# Mutating a helical minibinder against acyloxyacyl hydrolase

The target is acyloxyacyl hydrolase from Nitrospiria, possibly a single domain of it.

Target sequence: MMVFQGPGHTKEIELISIGTRVGINSETLGIPPTEKEDFEQYDVFAVIGLPWSWEFPSGWEIRWRLNATAGALRAAGDTGFITELSPGLSFTKPSWNLTFDLGGGWAYLSDYKFGKQDIGGPFQIIGHGGLTYHLPWHVSIGWRFHHMSDATIYGTDNRGVDLHMLELSYRF

Starting binder: SRKESAKRFVSLLRSLADSLPPDSPGAKVLRYAADMVEAASDDDDISLDTIFNIGEAAADIARDLQ

Co-folded model of the target and the binder:
């Protein structure tokens, strides 16, 4: 383990939180709708803190994290398995009990055709951002915007999935 | 205490799962999350075994959710 003086330092790899998420389609205010089917996602997630972090005099803390998820993606009466792995950065202001985070990475799907919507294939790219409020009792609640698409890996006309997620987690 | 808080959170997740249809994906993932928090809160160390156990939980979820 290596510790730096000043705002940046090296921490141990640690389990930050474990939680669960429920997500539903994200709709824009524009027309037409962005998805062809109504998607739901239910998963469990774990957040692993990576060694690289920075603490600033303003109270902000920035840290590299690894997010892992496993769960179900549902639409059109079908349920498939989804698992995700995404590195990301968290921006925490402890005095506000608030963390903002951004991440991106990969998802694997057991099913990628749901009724009228073809997501393209089993390998997907994800990007997401979230706000997490830290309650007493080591509990956190959060909101997340989650984008998944094949980034044209499987063709140019496949439609990905955009979700709003609510999160409930325990902080270690 | 931290251990007491973890037990209350686990109980909350299991209660939420019990309020849903028992074979629903939501109920299943809530129970997996509860099991994982319970197991992790009993150990004070984050180790490679903990990380591997998270990976094995994903495989179990895949089999259970099919």
């Amino acid at each position: 383990m290596m510790v730096f003086q000043g705002p940046g330092h090296t921490k141990e790899i640690e389990l930050i939180s474990i939680g669960t998420r429920v997500g539903i389609n994200s709709e824009t205010l524009g027309i037409p709708p962005t998805e062809k089917e109504d998607f739901e996602q239910y998963d469990v997630f774990a957040v692993i803190g990576l060694p690289w972090s920075w603490e600033f005099p303003s109270g902000w803390e920035i840290r590299w994290r690894l997010n892992a998820t496993a769960g179900a993606l549902r639409a059109a009466g079908d349920t498939g398995f989804i698992t995700e792995l995404s590195p990301g950065l968290s921006f925490t202001k402890p005095s506000w009990n608030l963390t903002f985070d951004l991440g991106g990475g990969w998802a694997y799907l057991s099913d990628y055709k749901f009724g009228k919507q073809d997501i393209g294939g089993p390998f997907q790219i994800i990007g997401h951002g979230g706000l997490t409020y830290h309650l007493p009792w080591h509990v956190s609640i959060g909101w997340r915007f989650h984008h998944m698409s094949d980034a044209t890996i499987y063709g140019t006309d496949n439609r990905g999935v955009d979700l709003h997620m609510l999160e409930l987690s325990y902080r270690f | 205490s931290r251990k007491e808080s973890a037990k209350r959170f686990v109980s909350l997740l299991r209660s939420l799962a019990d309020s849903l249809p028992p074979d629903s994906p939501g109920a299943k993932v809530l129970r997996y999350a509860a099991d994982m928090v319970e197991a992790a809160s009993d150990d004070d160390d984050i180790s490679l075994d903990t990380i591997f156990n998270i990976g094995e939980a994903a495989a179990d979820i895949a089999r259970d959710l099919q």

All structures and binding outcomes here were computed by a model, and none was measured.

## The first two helices and the loop

The first design made two mutations in the starting binder, L12I in helix 1 and A33L in helix 2. L12 had only grazed the target's L168, while A33 rested against the target's V44. Together they were predicted to impair binding severely, and the model could not place the binder with confidence. Leucine may have been too bulky for an alanine's place, or the branched isoleucine may have disturbed helix 1. The starting binder remained the incumbent, the best design so far.

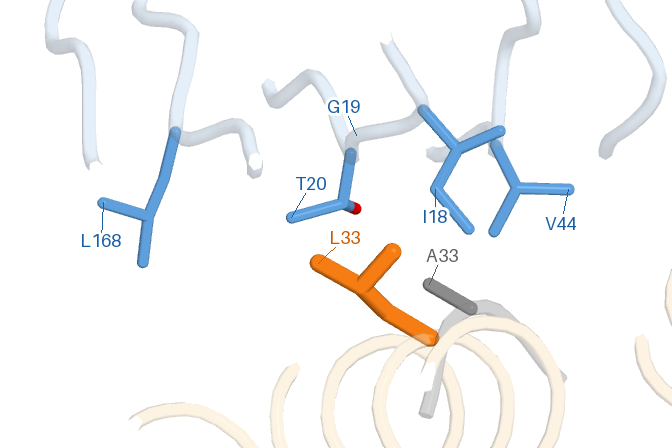
The binder's A33L near target I18, G19, T20, V44 and L168, with the old side chain in gray, the new one in orange and target residues in blue. Here and below, any dashes link polar atoms that lie close in one sampled model; some don't hold up in repeat predictions, and the text doesn't count them.

Next came R2F alone. The binder's R2 lay against the target's F172 and made a backbone hydrogen bond to its Y170. Predicted binding was greatly reduced, and no reliable docking emerged. An aromatic ring might seem a natural partner for these residues, but perhaps the site needed arginine's flexibility or charge.

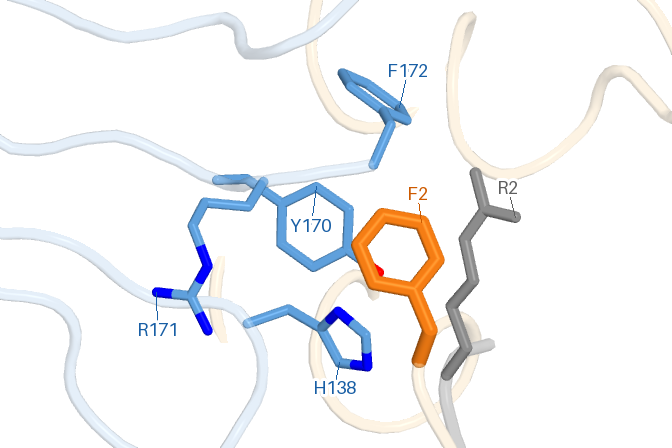
R2F beside target H138, Y170, R171 and F172, with the variant overlaid on the earlier design's pose.

The third design combined R2D, at that same site, with I46G, in a binder loop where isoleucine touched the target's E14 and L15. The pair was predicted to impair binding heavily, again leaving the placement uncertain. Aspartate shortened the side chain and reversed its charge, while glycine removed a hydrophobic contact and probably loosened the loop. Either could have been responsible.

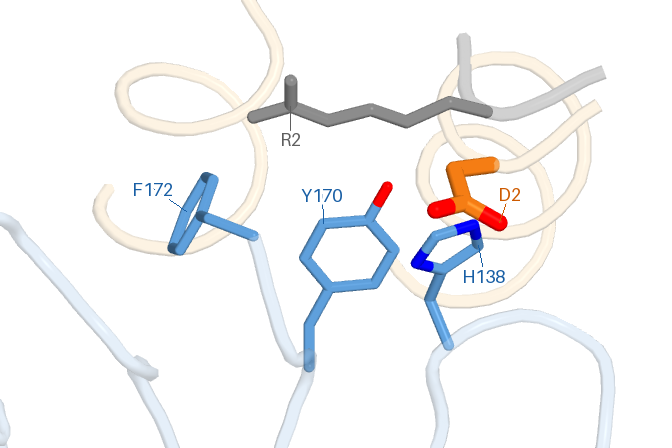
R2D beside target H138, Y170 and F172, superimposed on the earlier design's pose.

## Helix 3 and the W137 edge

A58L changed a helix 3 alanine that only just reached the target's A70 and F81. Predicted binding was improved, and this design became the incumbent. The leucine settled against the target's A68 and A70, whose small side chains likely left room for a larger hydrophobic partner. Elsewhere, the binder's L48 and I51 picked up the target's I13 and E14 respectively, and its I46 traded the target's L15 for F172, so the benefit may have extended beyond one site.

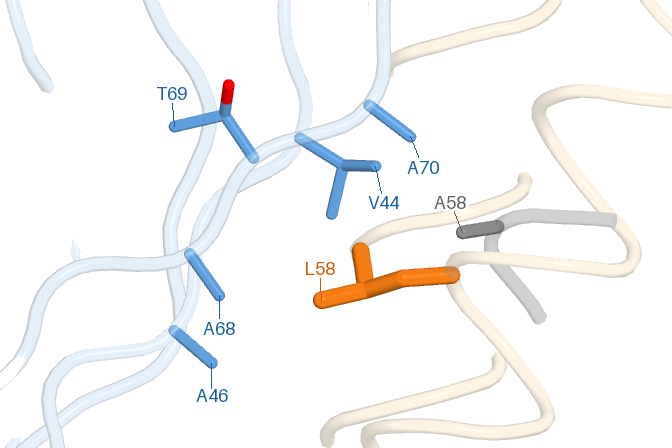
A58L among target V44, A46, A68, T69 and A70.

The following design paired R8L with L58E. The binder's R8 brushed the target's W137, and L58 sat on its A68 and A70. Predicted binding was sharply reduced, with no dependable model of the complex. Burying a carboxylate against alanines should be costly, which makes L58E the natural suspect, although R8L was never tested separately.

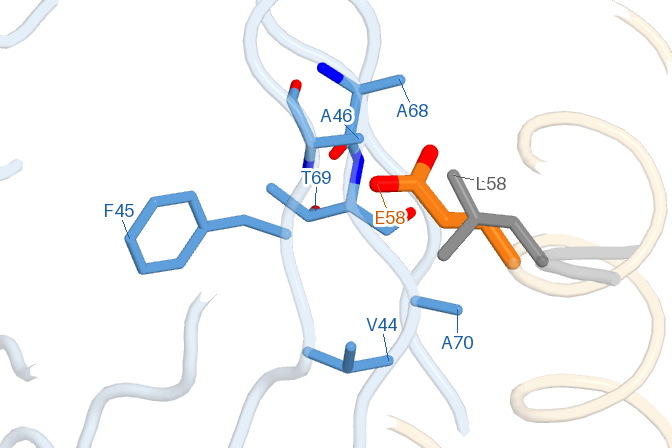
L58E with target V44, F45, A46, A68, T69 and A70, laid over the earlier design's pose.

S5L and A62F enlarged two small binder residues: S5, which touched the target's W137, and A62, which touched its F81. They were predicted to impair binding greatly, and the binder found no convincing position. Both residues already reached an aromatic side chain, so extra bulk at either could have pushed the surfaces apart.

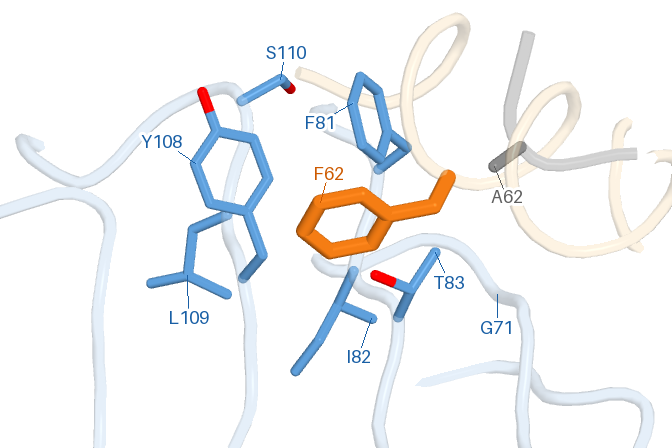
A62F near target G71, F81, I82, T83, Y108, L109 and S110, overlaid on the earlier design's pose.

## Helix 2 and the surface around V44

A33L returned, this time with L30F. In the incumbent, L30 contacted the target's T20 and A33 its V44. Predicted binding was reduced by a wide margin, and the docking was unresolved. Both designs containing A33L had now fared alike, suggesting limited room at position 33, though each carried a second mutation.

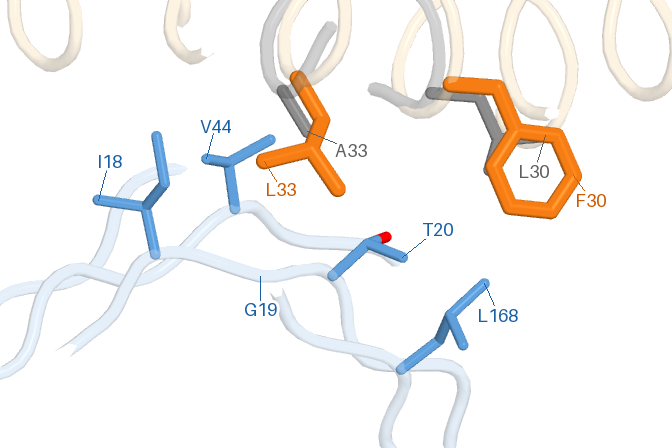
A33L and L30F facing target I18, G19, T20, V44 and L168.

Another design combined A33T, opposite the target's V44, with I54V in helix 3, where isoleucine leaned on the target's L15 and I18. This pair was predicted to improve binding, and both mutations entered the incumbent. T33 kept V44 and added the target's G19 and T20, while V54 only skimmed its L15, I18 and A46. The binder's R2 also gained the target's H138, and I46 regained L15. Threonine may have filled a shallow space too small for leucine, or the shorter valine may have let helix 3 settle. The credit could not be divided.

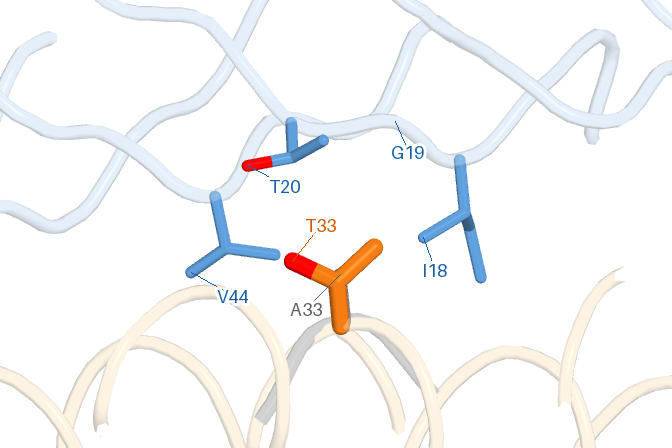
A33T against target I18, G19, T20 and V44.

G26A added a methyl group where the binder's glycine made glancing contact with the target's Y42. Predicted binding was essentially unchanged, so the incumbent stood. A26 now met Y42 properly, but the neighbouring P25 left that tyrosine and touched the target's A72. One contact seems simply to have replaced another.

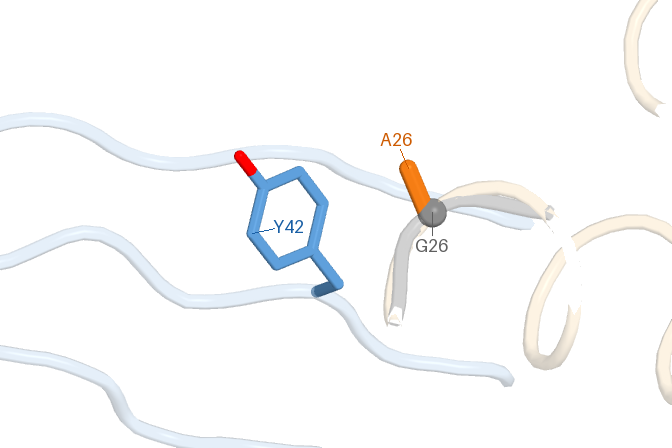
G26A next to target Y42.

V29I and L58K came next. The binder's V29 lay across the target's Y42, D43 and V44, and L58 covered its V44, A68 and A70. A large reduction in predicted binding followed. I29 kept the valine's partners and added the target's G71, whereas K58 made only faint contacts with its A68, T69, A70, F81, T83 and E84. The binder's I51 also lost the target's I13 and E14. A charge at position 58 again looked unsuitable, even with a glutamate nearby, but V29I may have contributed.

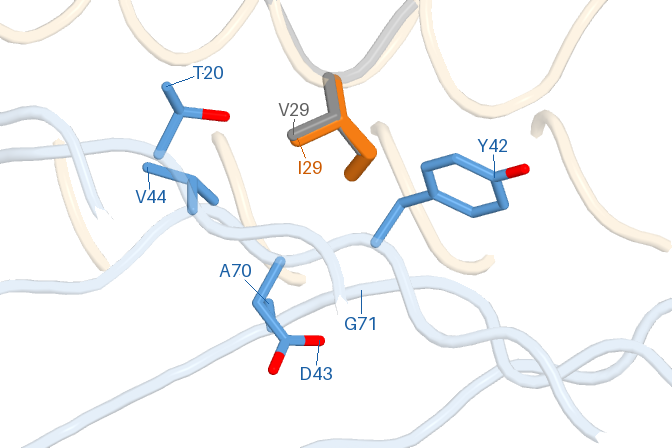
V29I among target T20, Y42, D43, V44, A70 and G71.

## Helix 1 and the start of helix 3

R2M was combined with I51W. The binder's R2 touched the target's H138 and F172 and made its backbone hydrogen bond to Y170, while I51 nestled against the target's I13, E14 and I48. Predicted binding was strongly reduced. M2 kept the hydrogen bond and lay against Y170 and F172, but lost H138. W51 left the isoleucine's partners for the target's A68, which the binder's L58 no longer touched. The large indole may have displaced the leucine, though losing arginine could also have mattered.

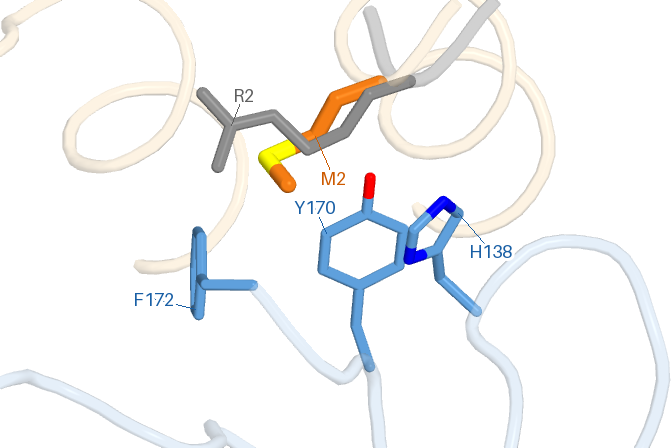
R2M beside target H138, Y170 and F172.

S5D altered a serine that by now contacted the target's W137 and H138. The mutation left predicted binding about the same and was not kept. D5 stayed on W137 and formed a hydrogen bond with H138, while the binder's I46 lost the target's L15. The new bond may have done little more than repay the cost of stripping water from a carboxylate.

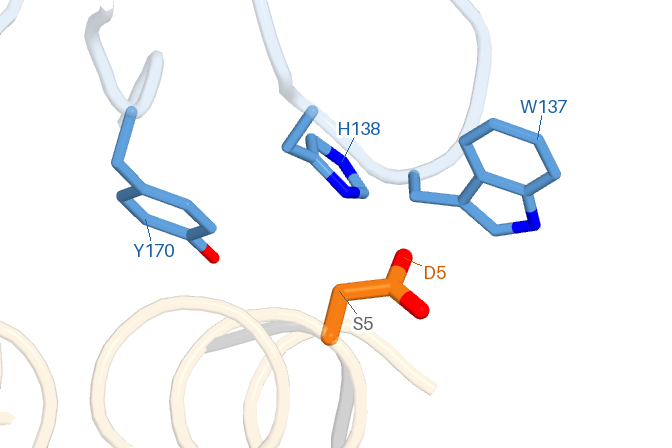
S5D with target W137, H138 and Y170.

The next design introduced two aromatic residues, P25F and I51Y. The binder's P25 rested on the target's Y42, and I51 on its I13, E14 and I48. The combination was predicted to impair binding substantially. F25 moved to the target's A72, R74 and T79. Y51 touched the target's E14 and L15 and hydrogen-bonded to the backbone from I13 to L15. Meanwhile the binder's R2, V29 and L30 lost the target's H138, V44 and T20 respectively. One or both rings probably shifted the binder, and the new hydrogen bonds did not compensate.

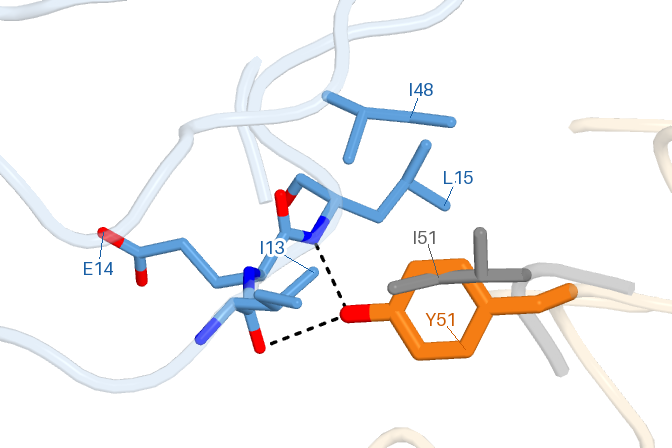
I51Y near target I13, E14, L15 and I48.

D49E lengthened an acidic helix 3 residue that had no consistent contact with the target. Predicted binding was effectively unchanged, and the incumbent stayed. E49 found no steady partner either, as might be expected of a conservative change away from the interface.

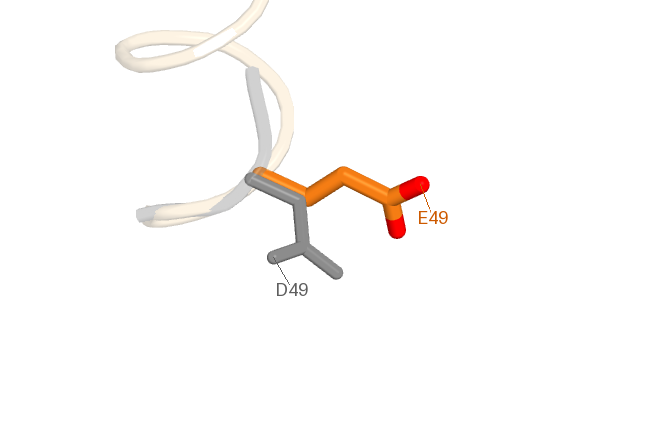
D49E on the binder, with no target residue near enough to be drawn.

## Helix 3 and the surface from A68 to F81

L58F put a ring in place of the leucine covering the target's V44, A68 and A70. Predicted binding remained much as before, and leucine was retained. F58 spread over the target's F45, A46, A68, T69 and A70, but neither it nor the binder's I61 kept V44. The patch apparently accepted a larger hydrophobic group without rewarding it.

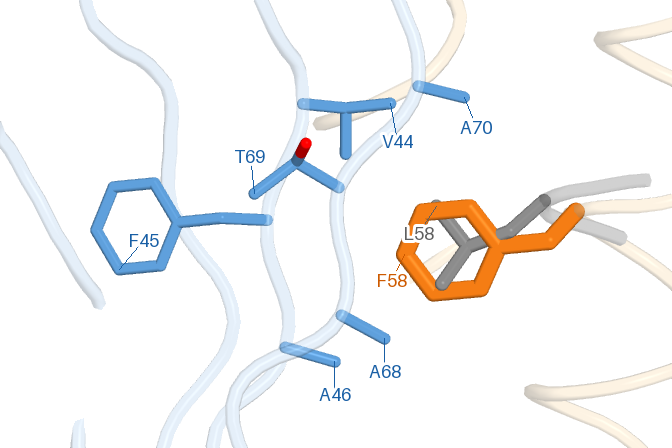
L58F over target V44, F45, A46, A68, T69 and A70.

L58G removed the same side chain from the target's V44, A68 and A70 altogether. On its own, it was predicted to impair binding severely. G58 scarcely reached the target's A70 and F81. The binder's L48 and I51 lost the target's I13, and I51 lost E14 too, undoing contacts that had arrived with A58L. Glycine probably left a gap, and it may also have destabilized the helix.

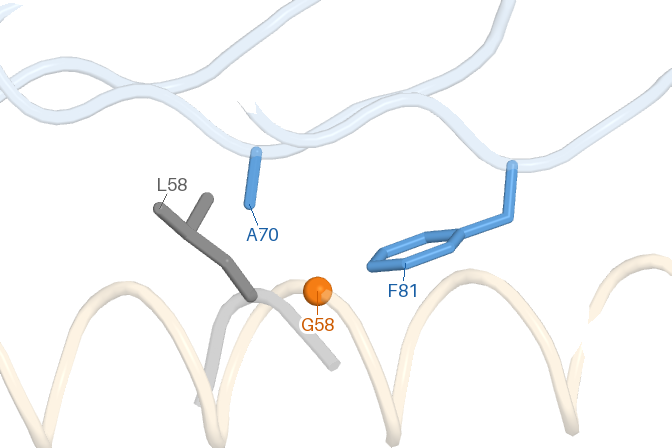
L58G near target A70 and F81, with the old binder superimposed on the new pose.

Y32R was paired with L65F. The binder's Y32, in helix 2, had no lasting target contact, and L65, at the end of helix 3, touched the target's G71. Predicted binding was improved, and both mutations were kept. F65 lay across the target's G71, A72 and F81, while R32 merely brushed its V44. The binder's P25 gained the target's R74 and V54 gained I18, though L30 lost T20. A flat ring should suit the open surface over glycine and alanine, with F81 as an aromatic neighbour. L65F was thus the likelier contributor, but it was not isolated.

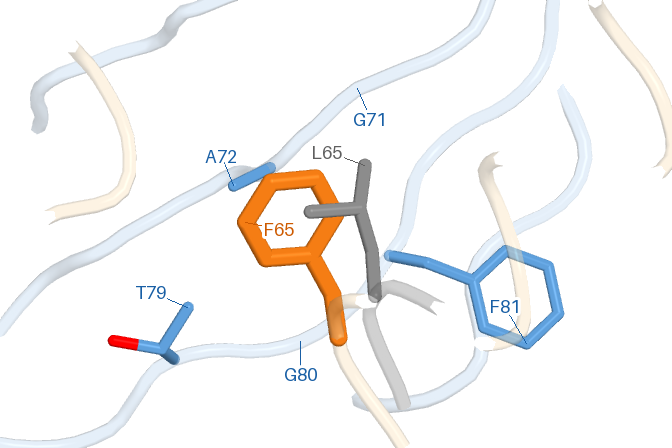
L65F beside target G71, A72, T79, G80 and F81.

## What the target asks of a binder

That last design was the best overall. It carried Y32R, A33T, I54V, A58L and L65F, its interface was modelled with confidence, and its predicted binding was greatly improved over the start.

Final binder: SRKESAKRFVSLLRSLADSLPPDSPGAKVLRRTADMVEAASDDDDISLDTIFNVGEALADIARDFQ

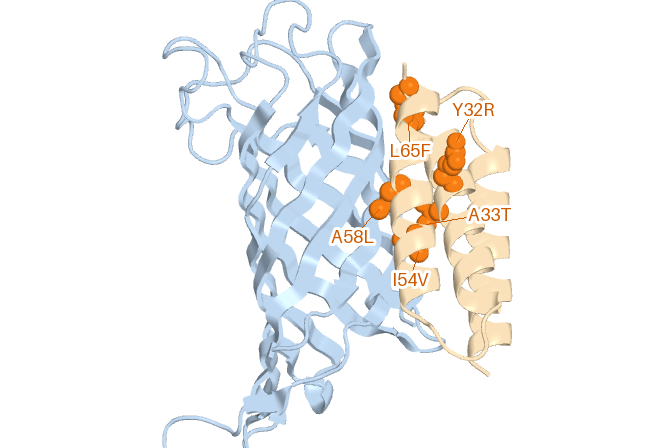
The whole final complex, with the target in pale blue, the binder in pale orange and side chains that differ from the start as orange spheres.

The predictions favored a largely hydrophobic face fitted closely to the target's strands. The clearest requirement was at binder position 58, over the target's V44, A68 and A70. Leucine surpassed alanine there, phenylalanine did about as well as leucine, and glycine did far worse. Designs with a charge at this position also fared poorly, though each had a second mutation.

Arginine was favored at position 2, beside the target's H138, Y170 and F172. Every design replacing it had much weaker predicted binding, although only phenylalanine was tested alone. Threonine at 33, facing the target's G19, T20 and V44, and phenylalanine at 65, facing its G71, A72 and F81, were favored within pairs, alongside V54 and R32 respectively. The binder's F9, on the target's V139 and L168 to Y170, and its M36 and V37, on the target's I18, also carried the modelled interface but were never varied.

The predictions argued against adding bulk where a residue already fitted. Leucine at 5 or 33 and aromatic rings at 25, 30, 51 or 62 appeared only in double mutants with greatly reduced predicted binding, so they call for caution without being individually ruled out. An added hydrogen bond at position 5 or methyl group at 26 brought no predicted gain. What the predictions favored was filling loosely occupied space with a side chain of matching size while preserving the contacts already made.